# A minibinder against a Planctomycetota peptidase M41 domain protein

Target, a peptidase M41 domain-containing protein from Planctomycetota, possibly a single domain of it: MTDPQSESSPINDGDPPSETEGTESIAHRNELISTAHHEAGHAVMAVSLGRTIHKVSIAPGKPQFGAARLGHCEIKKGGSKGSHDRLEDDVLILLAGMVAEAQLTGRYCQRGAARDLKDVANLLCTRAASPRQHETLQRRMLSKTEHILSDAAHVEAIKTIANELLTKTTISGRLVRHHFQQAQQRKR

Starting design, a 91-residue minibinder: DDDDFDDDFDDLDDEIDDGFSYHSDFYDLLIDSDVSFSIEEVKKFWRDFYEYAKEYIKENKGKSKKEIRKRIRKKFFEMLEEFLEELAAEQ

In silico complex, binder last:
């Protein structure tokens, strides 16, 4: 017969976590959710524009590989035939991350957005001759991205894919396409 | 003459021929600073910078293009440092 009373360890659940620690834990969780929506935005826009995606991931460390920029969202060559302006489509895909994140948070969250915006700047330099022209073009592309992603099927797909990313960290492009197609079917 | 004002606008574009470079540098520093920003804050920054550059060029037409670009680039980084500090204070 063991002595159950000797196990009255200091299980003092009466010590509440500090308000500061609770706030930081919530902020970290919210950043994770925001990151998942960011990557889901890239993925949904890419599929919507007819691109094939290898995978999407929220794993740490990927921001150091900007050359595979959509690499948390790796995209194959050979999009749909309707994708006749590849640079514009690339810009829309890059902007989609921050737009999807902003749909969740009400503001543009900035680590992934800053790198995406640098890549957008590099692409747009071939079409803008001045800082003013560049700003105008970027603003137009952002408005177009916001319009496309405001569609109910896109909004639903982003949420679903973000939840999958939070659960699985990395998901396949086939799963992204499946969720987008399902969202489009429910839009009917 | 107000038409000269439009010509000054065109001159501004020519005088700041590193438009891509400014935007790339802007985001490089945002990345390094790891701060949050809104699109409205970004729009305000660029408007203020272009307004500064336009006025500086108008007031300094006697200076060489190289001197004008050097001063405008210096001001850009001064404004950007202040912008980043303001953003960080809001976190």
């Amino acid at each position: 017969m063991t002595d159950p009373q000797s196990e009255s360890s200091p299980i003092n659940d009466g010590d509440p976590p500090s308000e500061t620690e609770g706030t930081e834990s919530i902020a970290h969780r919210n950043e994770l959710i925001s990151t998942a929506h960011h990557e889901a935005g890239h993925a949904v826009m890419a599929v919507s524009l007819g691109r094939t995606i290898h995978k999407v991931s929220i794993a740490p460390g990927k921001p150091q590989f900007g050359a595979a920029r959509l690499g948390h969202c790796e995209i194959k060559k050979g999009g749909s035939k309707g994708s006749h302006d590849r640079l514009e489509d690339d810009v829309l895909i890059l902007l989609a991350g921050m737009v999807a994140e902003a749909q969740l948070t009400g503001r543009y969250c900035q680590r992934g957005a800053a790198r995406d915006l640098k890549d957008v700047a590099n692409l747009l330099c071939t079409r803008a001759a001045s800082p003013r022209q560049h700003e105008t073009l970027q603003r137009r592309m952002l408005s177009k991205t916001e319009h496309i992603l405001s569609d109910a099927a896109h909004v639903e797909a982003i949420k679903t894919i973000a939840n999958e990313l939070l659960t699985k960290t990395t998901i396949s492009g086939r799963l992204v396409r499946h969720h987008f197609q399902q969202a489009q079917q429910r839009k009917r | 003459d107000d038409d000269d004002f439009d010509d000054d606008f065109d001159d501004l574009d020519d005088e700041i021929d590193d438009g891509f470079s400014y935007h790339s540098d802007f985001y490089d520093l945002l990345i390094d600073s790891d701060v949050s920003f809104s699109i409205e804050e970004v729009k305000k920054f660029w408007r203020d910078f272009y307004e500064y550059a336009k006025e500086y060029i108008k007031e300094n037409k006697g200076k060489s293009k190289k001197e004008i670009r050097k001063r405008i680039r210096k001001k850009f980084f001064e404004m950007l440092e202040e912008f980043l500090e303001e953003l960080a204070a809001e976190q």

## The site

The binder lay across a mostly helical target surface. Its first helix faced target S130, P131 and R132, its second ran along target A114, R115, L117 and K118, and the following loop and third helix reached target Y108 and R111. All complexes were modelled, and the binding outcomes drawn from them were predictions rather than measurements. Each round made substitutions in the running best, initially the starting design.

## The binder's loops and flanking helices

Round 1 made S24→N + F37→H + W46→Y, and the binder was predicted to be looser than the running best. Loop residue F37 had rested on target A113, A114 and L117, while S24 and W46 only grazed the target. The variant could not be placed reliably. Histidine may have been too polar for that nonpolar patch, but its effect was not isolated.

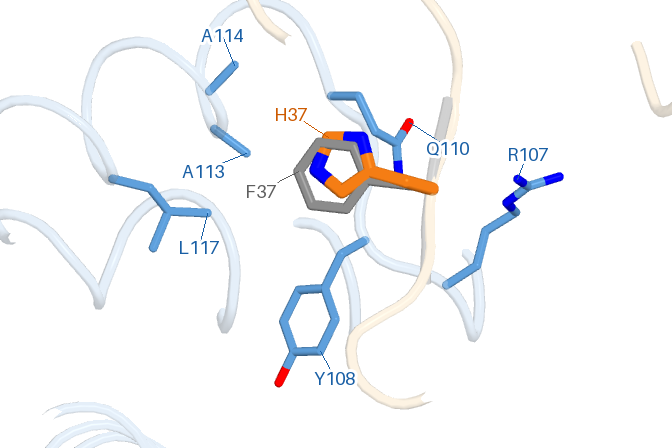
F37→H laid onto the earlier design's pose near target A113, A114 and L117, with the old side chain gray, the new one orange and target residues blue. Here and below, any dashes link polar atoms that lie close in one sampled model; the text follows the consensus of the predictions, so the two can differ.

Round 2 assessed F9→V + D34→R + V35→A, whose computed binding was weaker. F9 had leaned on target R132, D34 had formed a salt bridge with target R111, and V35 had no stable partner. No dependable pose emerged. The shorter side chain at 9 and the arginine facing another arginine were both plausible liabilities.

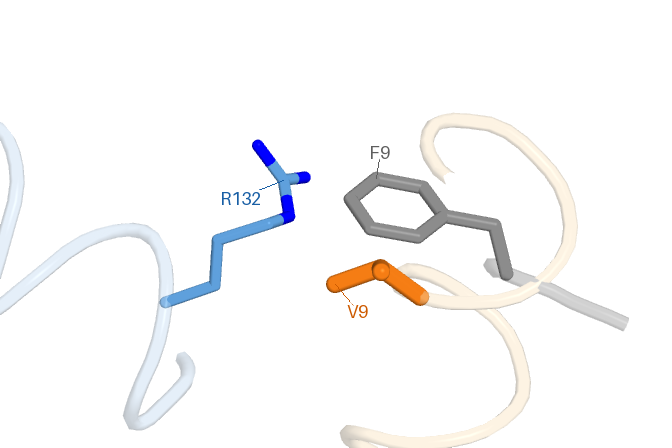
F9→V laid onto the earlier design's pose, beside target R132.

Checked in silico, round 3's D13→E + F20→L + W46→Y looked like a downgrade. D13 had hydrogen-bonded to target S130, and loop residue F20 had lain against target C125. With the variant's position uncertain, there were no new contacts to explain the loss, and the starting design stayed in place.

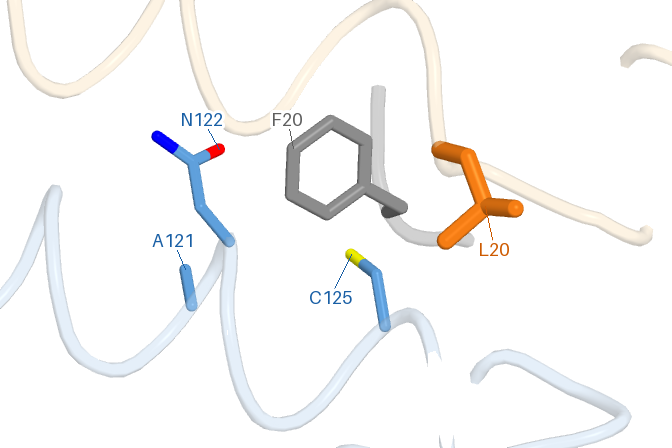
F20→L near target A121, N122 and C125.

Round 4 made I16→L + I39→M + K43→R, and the binder was predicted to be tighter. In helix 3, I39 had touched only target Y108, whereas the longer, flexible methionine also reached target M98 and L117. Binder L30 picked up target A114 as well. This extra nonpolar packing may have outweighed two apparent costs: L16 lost the isoleucine's contact with target P131, and R43 put a like charge close to target R139, which K43 had packed against. All three substitutions were carried forward.

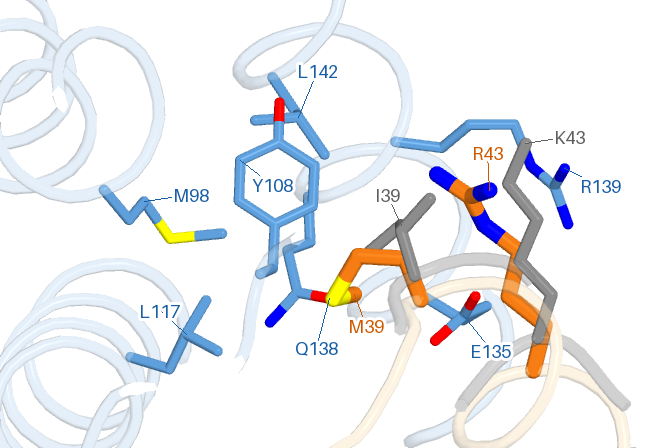
I39→M + K43→R among target M98, Y108, L117 and R139.

## Helix 2 and the target's A114–K118 stretch

Round 5 assessed D28→E alone, and its modelled binding was weaker than that of the running best. D28 had packed against target K118 and formed a salt bridge with it. Glutamate kept the charge but added a methylene, which may have suited the local geometry less well in this background. The variant had no trustworthy pose to confirm that.

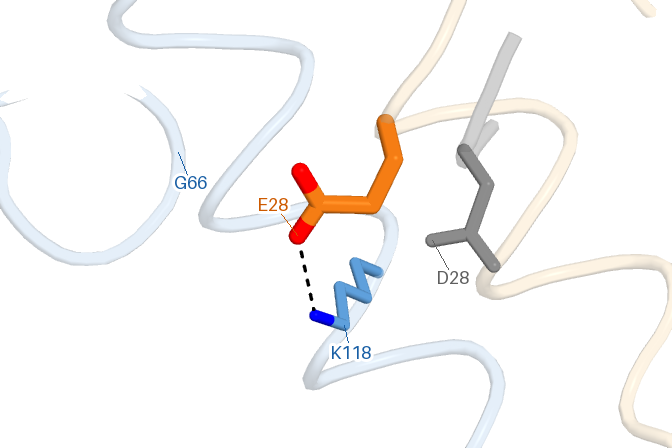
D28→E beside target K118 and G66.

Checked computationally, I31→Y in round 6 looked like a step down. I31 had fitted against target A114, R115 and K118. The tyrosine variant did not settle into a clear position, perhaps because a large, rigid ring was hard to accommodate there.

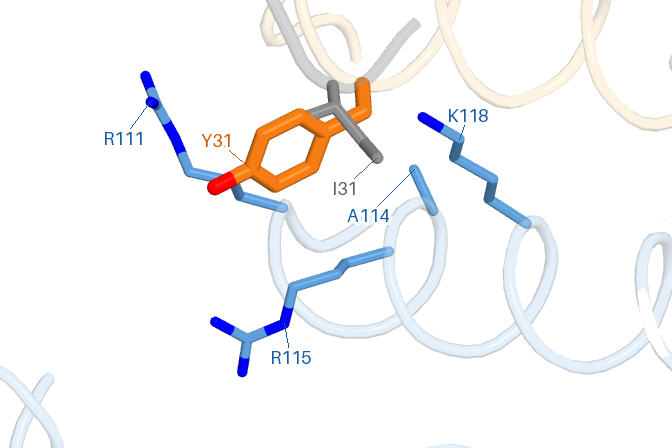
I31→Y facing target A114, R115 and K118.

Round 7 made Y27→L, and the binder was expected to be looser. Y27 had covered target L117, K118 and A121, and the leucine variant gave no convincing complex. Since leucine is also hydrophobic, this single change suggested that the position needed the ring's size or shape, or its hydroxyl. The round 4 design remained the running best.

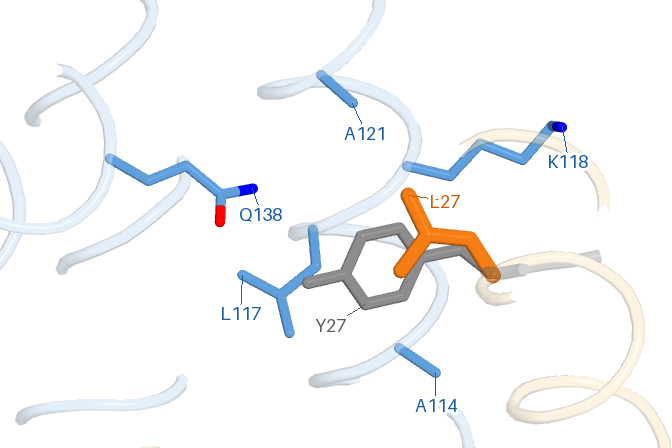
Y27→L near target L117, K118 and A121.

## The loops and the charged contacts

Round 8 assessed E15→I + D17→S + D34→G, whose predicted binding was stronger. D17 had lacked a steady partner, but S17 hydrogen-bonded to the backbone of target A129. Nearby, binder D13 gained a salt bridge with target R132, and further off M39 reached target L142. Position 15 stayed clear of the target. G34 gave up the salt bridge to target R111 and only brushed target Q110, so that ion pair was evidently dispensable in this combination. The set was kept, with the new polar contacts around helix 1 a possible reason for the gain.

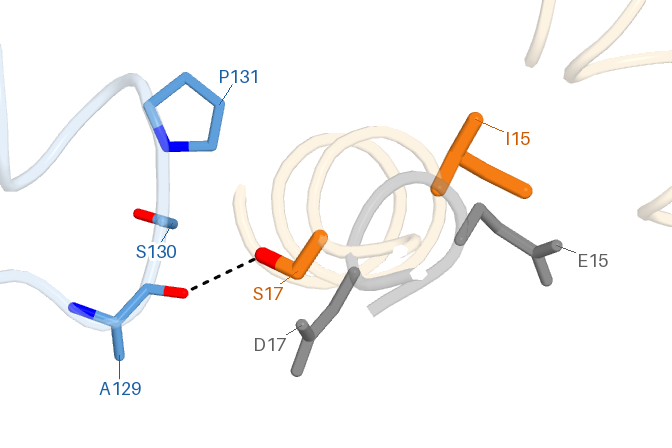
D17→S + E15→I near target A129, S130 and P131.

In silico, round 9's S24→A + D28→E + I31→E looked like an upgrade. E31 retained the isoleucine's packing on target A114 and R115 and took over the salt bridge to target K118 from position 28, where glutamate now simply packed against the lysine. A24 touched the target only lightly, as serine had. Binder F37 gained target Q110, while M39 lost target L142. D28→E had fared worse alone, so its cost may have been offset once another acid could pair with the lysine. All three were carried forward.

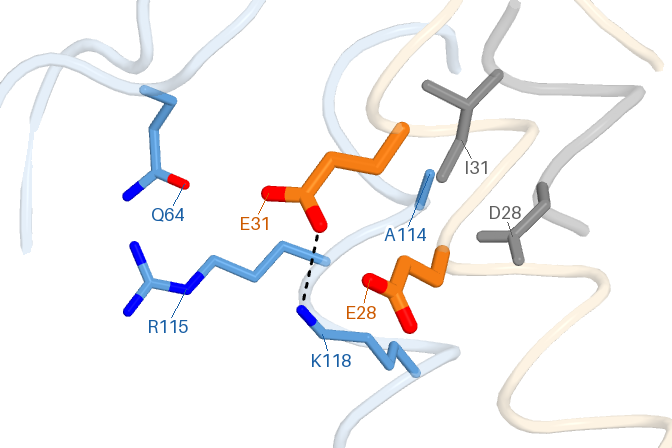
I31→E + D28→E beside target A114, R115 and K118.

Round 10 made D13→E + L30→F + S36→T, and the binder was predicted to be far looser. E13 kept the hydrogen bond to target S130 and the salt bridge to target R132, but no longer packed on the serine. F30, like the leucine, barely met the target, and position 36 switched its hydrogen bond from target R111 to R107. Binder E31 lost target A114, while H23 and W46 gained target E135. These modest shifts did not explain so large a drop.

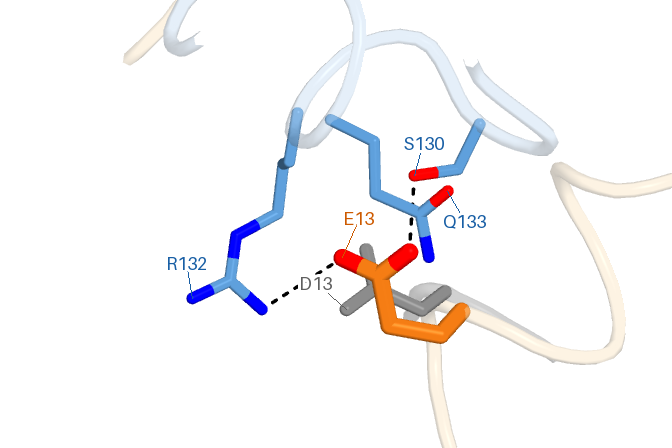
D13→E next to target S130, R132 and Q133.

Round 11 assessed L16→F + E31→I + F37→T, and its computed binding was weaker. L16 had by then settled against target P131, and F16 added target S130, but binder D13 and S17 lost their links to target R132 and A129. I31 could not form a salt bridge with target K118, which paired with binder E28 instead. T37 still touched target Q110 but lost the backbone hydrogen bond to it, along with the ring's packing on target A114 and L117. Any of these losses could have outweighed binder H23's new hydrogen bond to target E135, and the round 9 design stood.

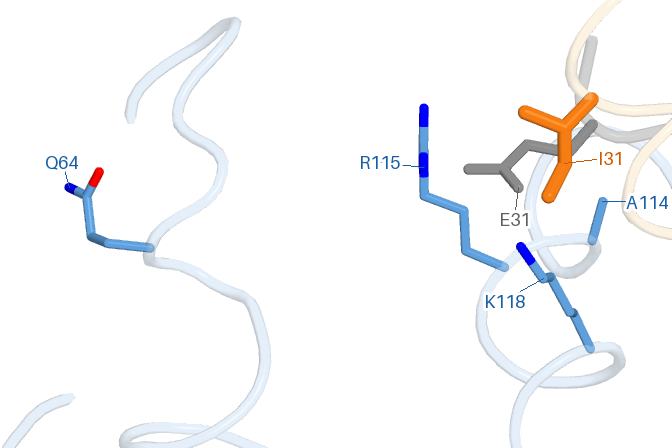
E31→I facing target A114, R115 and K118.

## Around target A121 and P131

Checked in silico, S21→N in round 12 looked like a large upgrade. In the loop before helix 2, S21 had made no lasting contact, whereas asparagine hydrogen-bonded to the backbone of target A121. Its longer side chain presumably let the amide span a gap that the serine hydroxyl could not. The predicted gain belonged to this one substitution, which joined the running best.

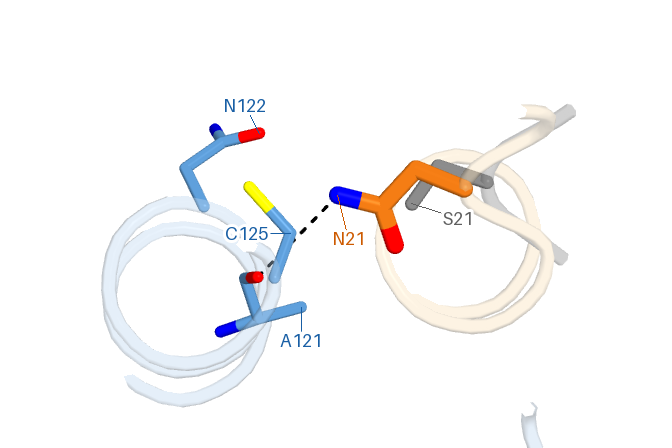
S21→N near target A121, N122 and C125.

Round 13 made L16→F + H23→Y + A24→I, and the binder was expected to be much looser. F16 still lay on target P131, and Y23 preserved the histidine's hydrogen bond to that proline's backbone and its packing on target P131 and H134. I24 pressed more fully on target K118 and N122. However, binder S17 let go of target A129, and D13 stopped packing on target R132. The three bulkier residues may have nudged helix 1 and its loop out of place.

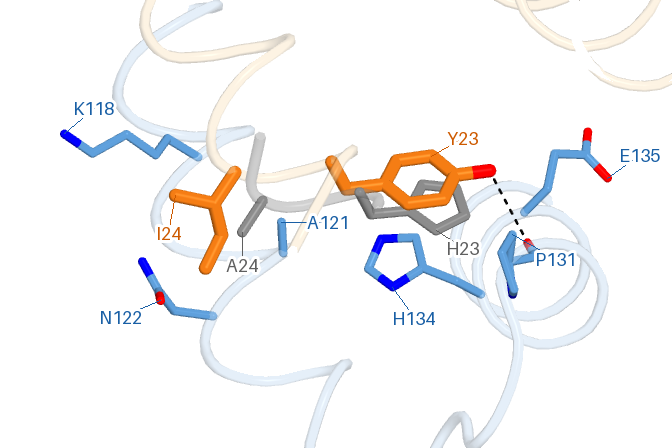
H23→Y + A24→I among target K118, N122, P131 and H134.

Round 14 assessed H23→P + W46→M + R47→K, whose modelled binding was far weaker. P23 kept only the contact with target H134, losing both the hydrogen bond and the packing at target P131. Proline has no hydrogen to donate and may also have disturbed helix 2. M46 lost tryptophan's light touch on target P131 and E135, and position 47 remained out of contact. Binder D13 also lost its hydrogen bond to target S130, though N21 gained one to target N122.

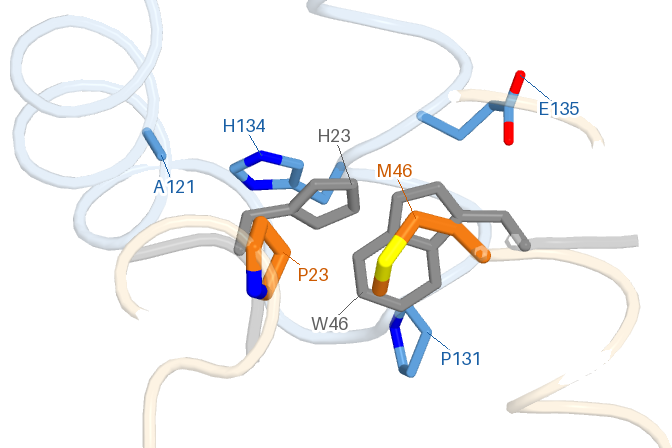
H23→P + W46→M near target P131, H134 and E135.

## Positions facing target K118 and R132

Computationally, round 15's F9→V + Y27→E + Y50→I looked like a severe downgrade. Three aromatic rings went at once: F9 from target R132, Y27 from target L117 and K118, and Y50 from target P131 and R132, where it had also hydrogen-bonded to the backbone. The variant had no reliable pose. The result agreed with Y27→L, but the blame could not be divided.

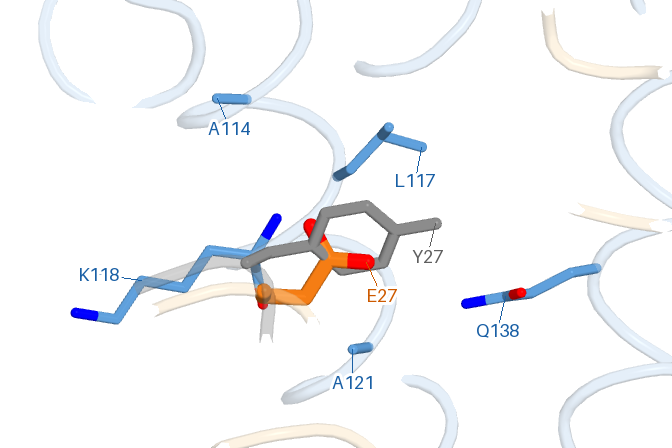
Y27→E near target L117, K118 and A121.

Round 16 made F9→Y + D13→P + E31→Q, and the binder was predicted to be far looser. Neither Y9 nor P13 held a steady contact, so helix 1 lost its grip on target S130 and R132. Neutral Q31 kept the packing on target A114 and R115 but not the salt bridges that E31 had been making to target R115 and K118. Binder H23 and Y50 each lost a hydrogen bond to the target backbone. Binder E28 paired with target K118, apparently too little to compensate.

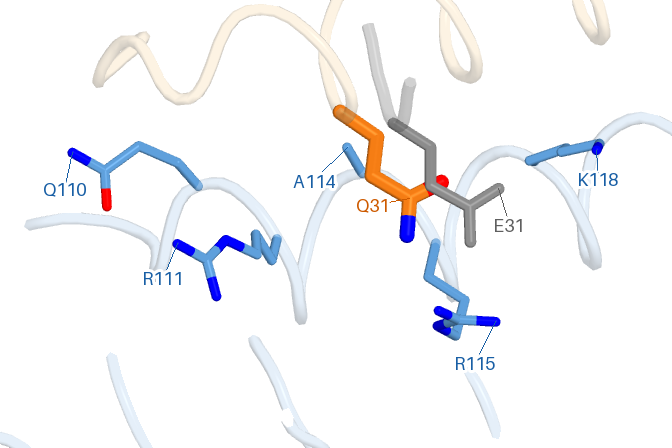
E31→Q beside target A114, R115 and K118.

Round 17 assessed D13→A + E31→R + Y50→W, and its computed binding was much weaker. A13 merely touched target S130, without the aspartate's hydrogen bond or salt bridge. R31 packed much as glutamate had, but brought positive charge to target R115 and K118. W50 stayed on target P131 but lost target R132 and the backbone hydrogen bonds, probably for want of the tyrosine hydroxyl. Binder S17 and N21 also lost their hydrogen bonds to target A129 and A121.

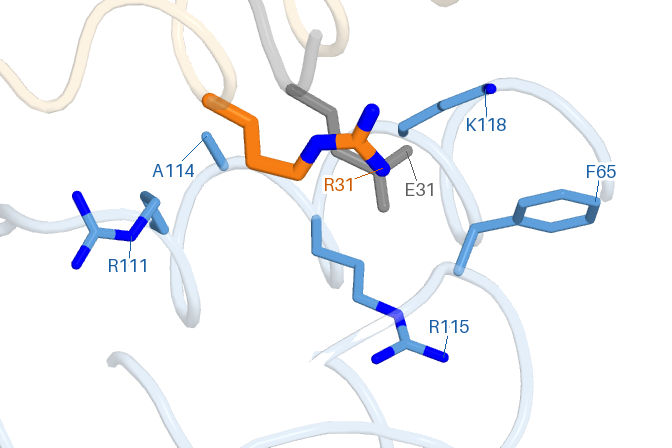
E31→R near target R111, R115 and K118.

Checked in silico, round 18's Y22→H + E28→G + Y50→K looked like a large step down. H22 lost the tyrosine's contact with target P131, and G28 only skimmed target K118, where glutamate had packed. K50 formed a salt bridge with target E135 in place of the packing and hydrogen bonds at target P131 and R132. Binder D13 lost its salt bridge and S17 its hydrogen bond. The new ion pair seemed a poor exchange for this network.

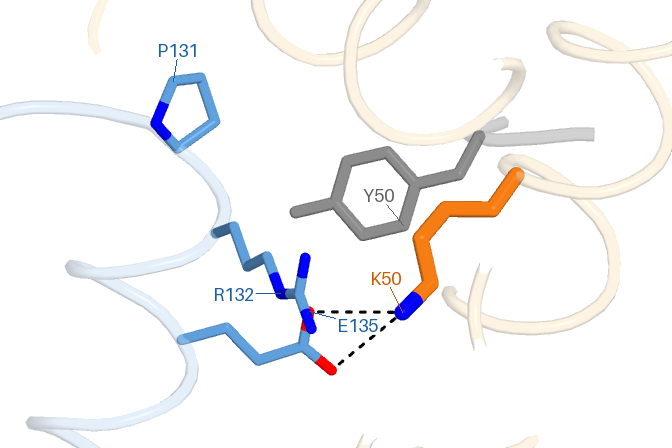
Y50→K among target P131, R132 and E135.

## What the target wants from a binder

The best design overall came from round 12. It had a confidently modelled interface and was predicted to bind far better than the start, carrying E15→I + I16→L + D17→S + S21→N + S24→A + D28→E + I31→E + D34→G + I39→M + K43→R.

Its sequence: DDDDFDDDFDDLDDILSDGFNYHADFYELLEDSGVSFSMEEVRKFWRDFYEYAKEYIKENKGKSKKEIRKRIRKKFFEMLEEFLEELAAEQ

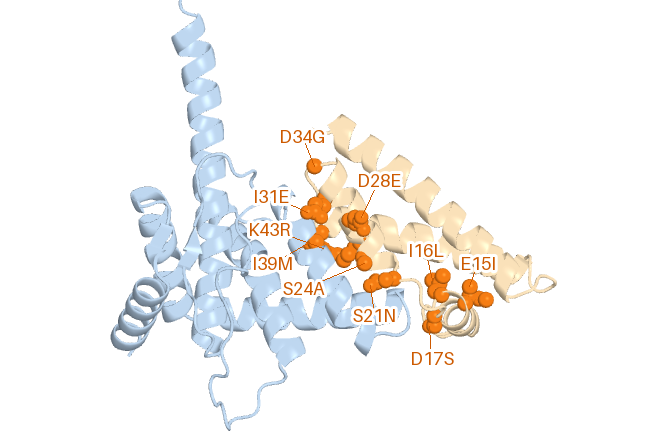
The whole final complex, with the target pale blue, the binder pale orange and side chains that differ from the start as orange spheres.

The predictions favored hydrogen bonds to the target's backbone. The clearest case was binder N21 reaching target A121. Binder S17 did the same at target A129, H23 at target P131, and Y50 at target P131 and R132. Around that proline, the preferred binder residues were L16, Y22, H23 and Y50, with F9 and the short acid D13 holding target R132.

On helix 2, the predictions favored tyrosine at 27 over target L117 and K118, a small residue at 24, and glutamate at 31 pairing with target R115 and K118. Glutamate at 28 was favored only together with A24 and E31. Beyond that helix, they favored G34, the F37 ring on target A114 and L117, and M39 against target M98 and Y108.

The predictions argued against leucine at 27 and tyrosine at 31, each tested alone. They also disfavored combinations that removed the interface's aromatic rings, put proline at 13 or 23, placed arginine at 31 or 34 opposite the target's basic residues, or added bulk at 16, 23 and 24. Because those changes came in groups, the case against any one of them was less certain.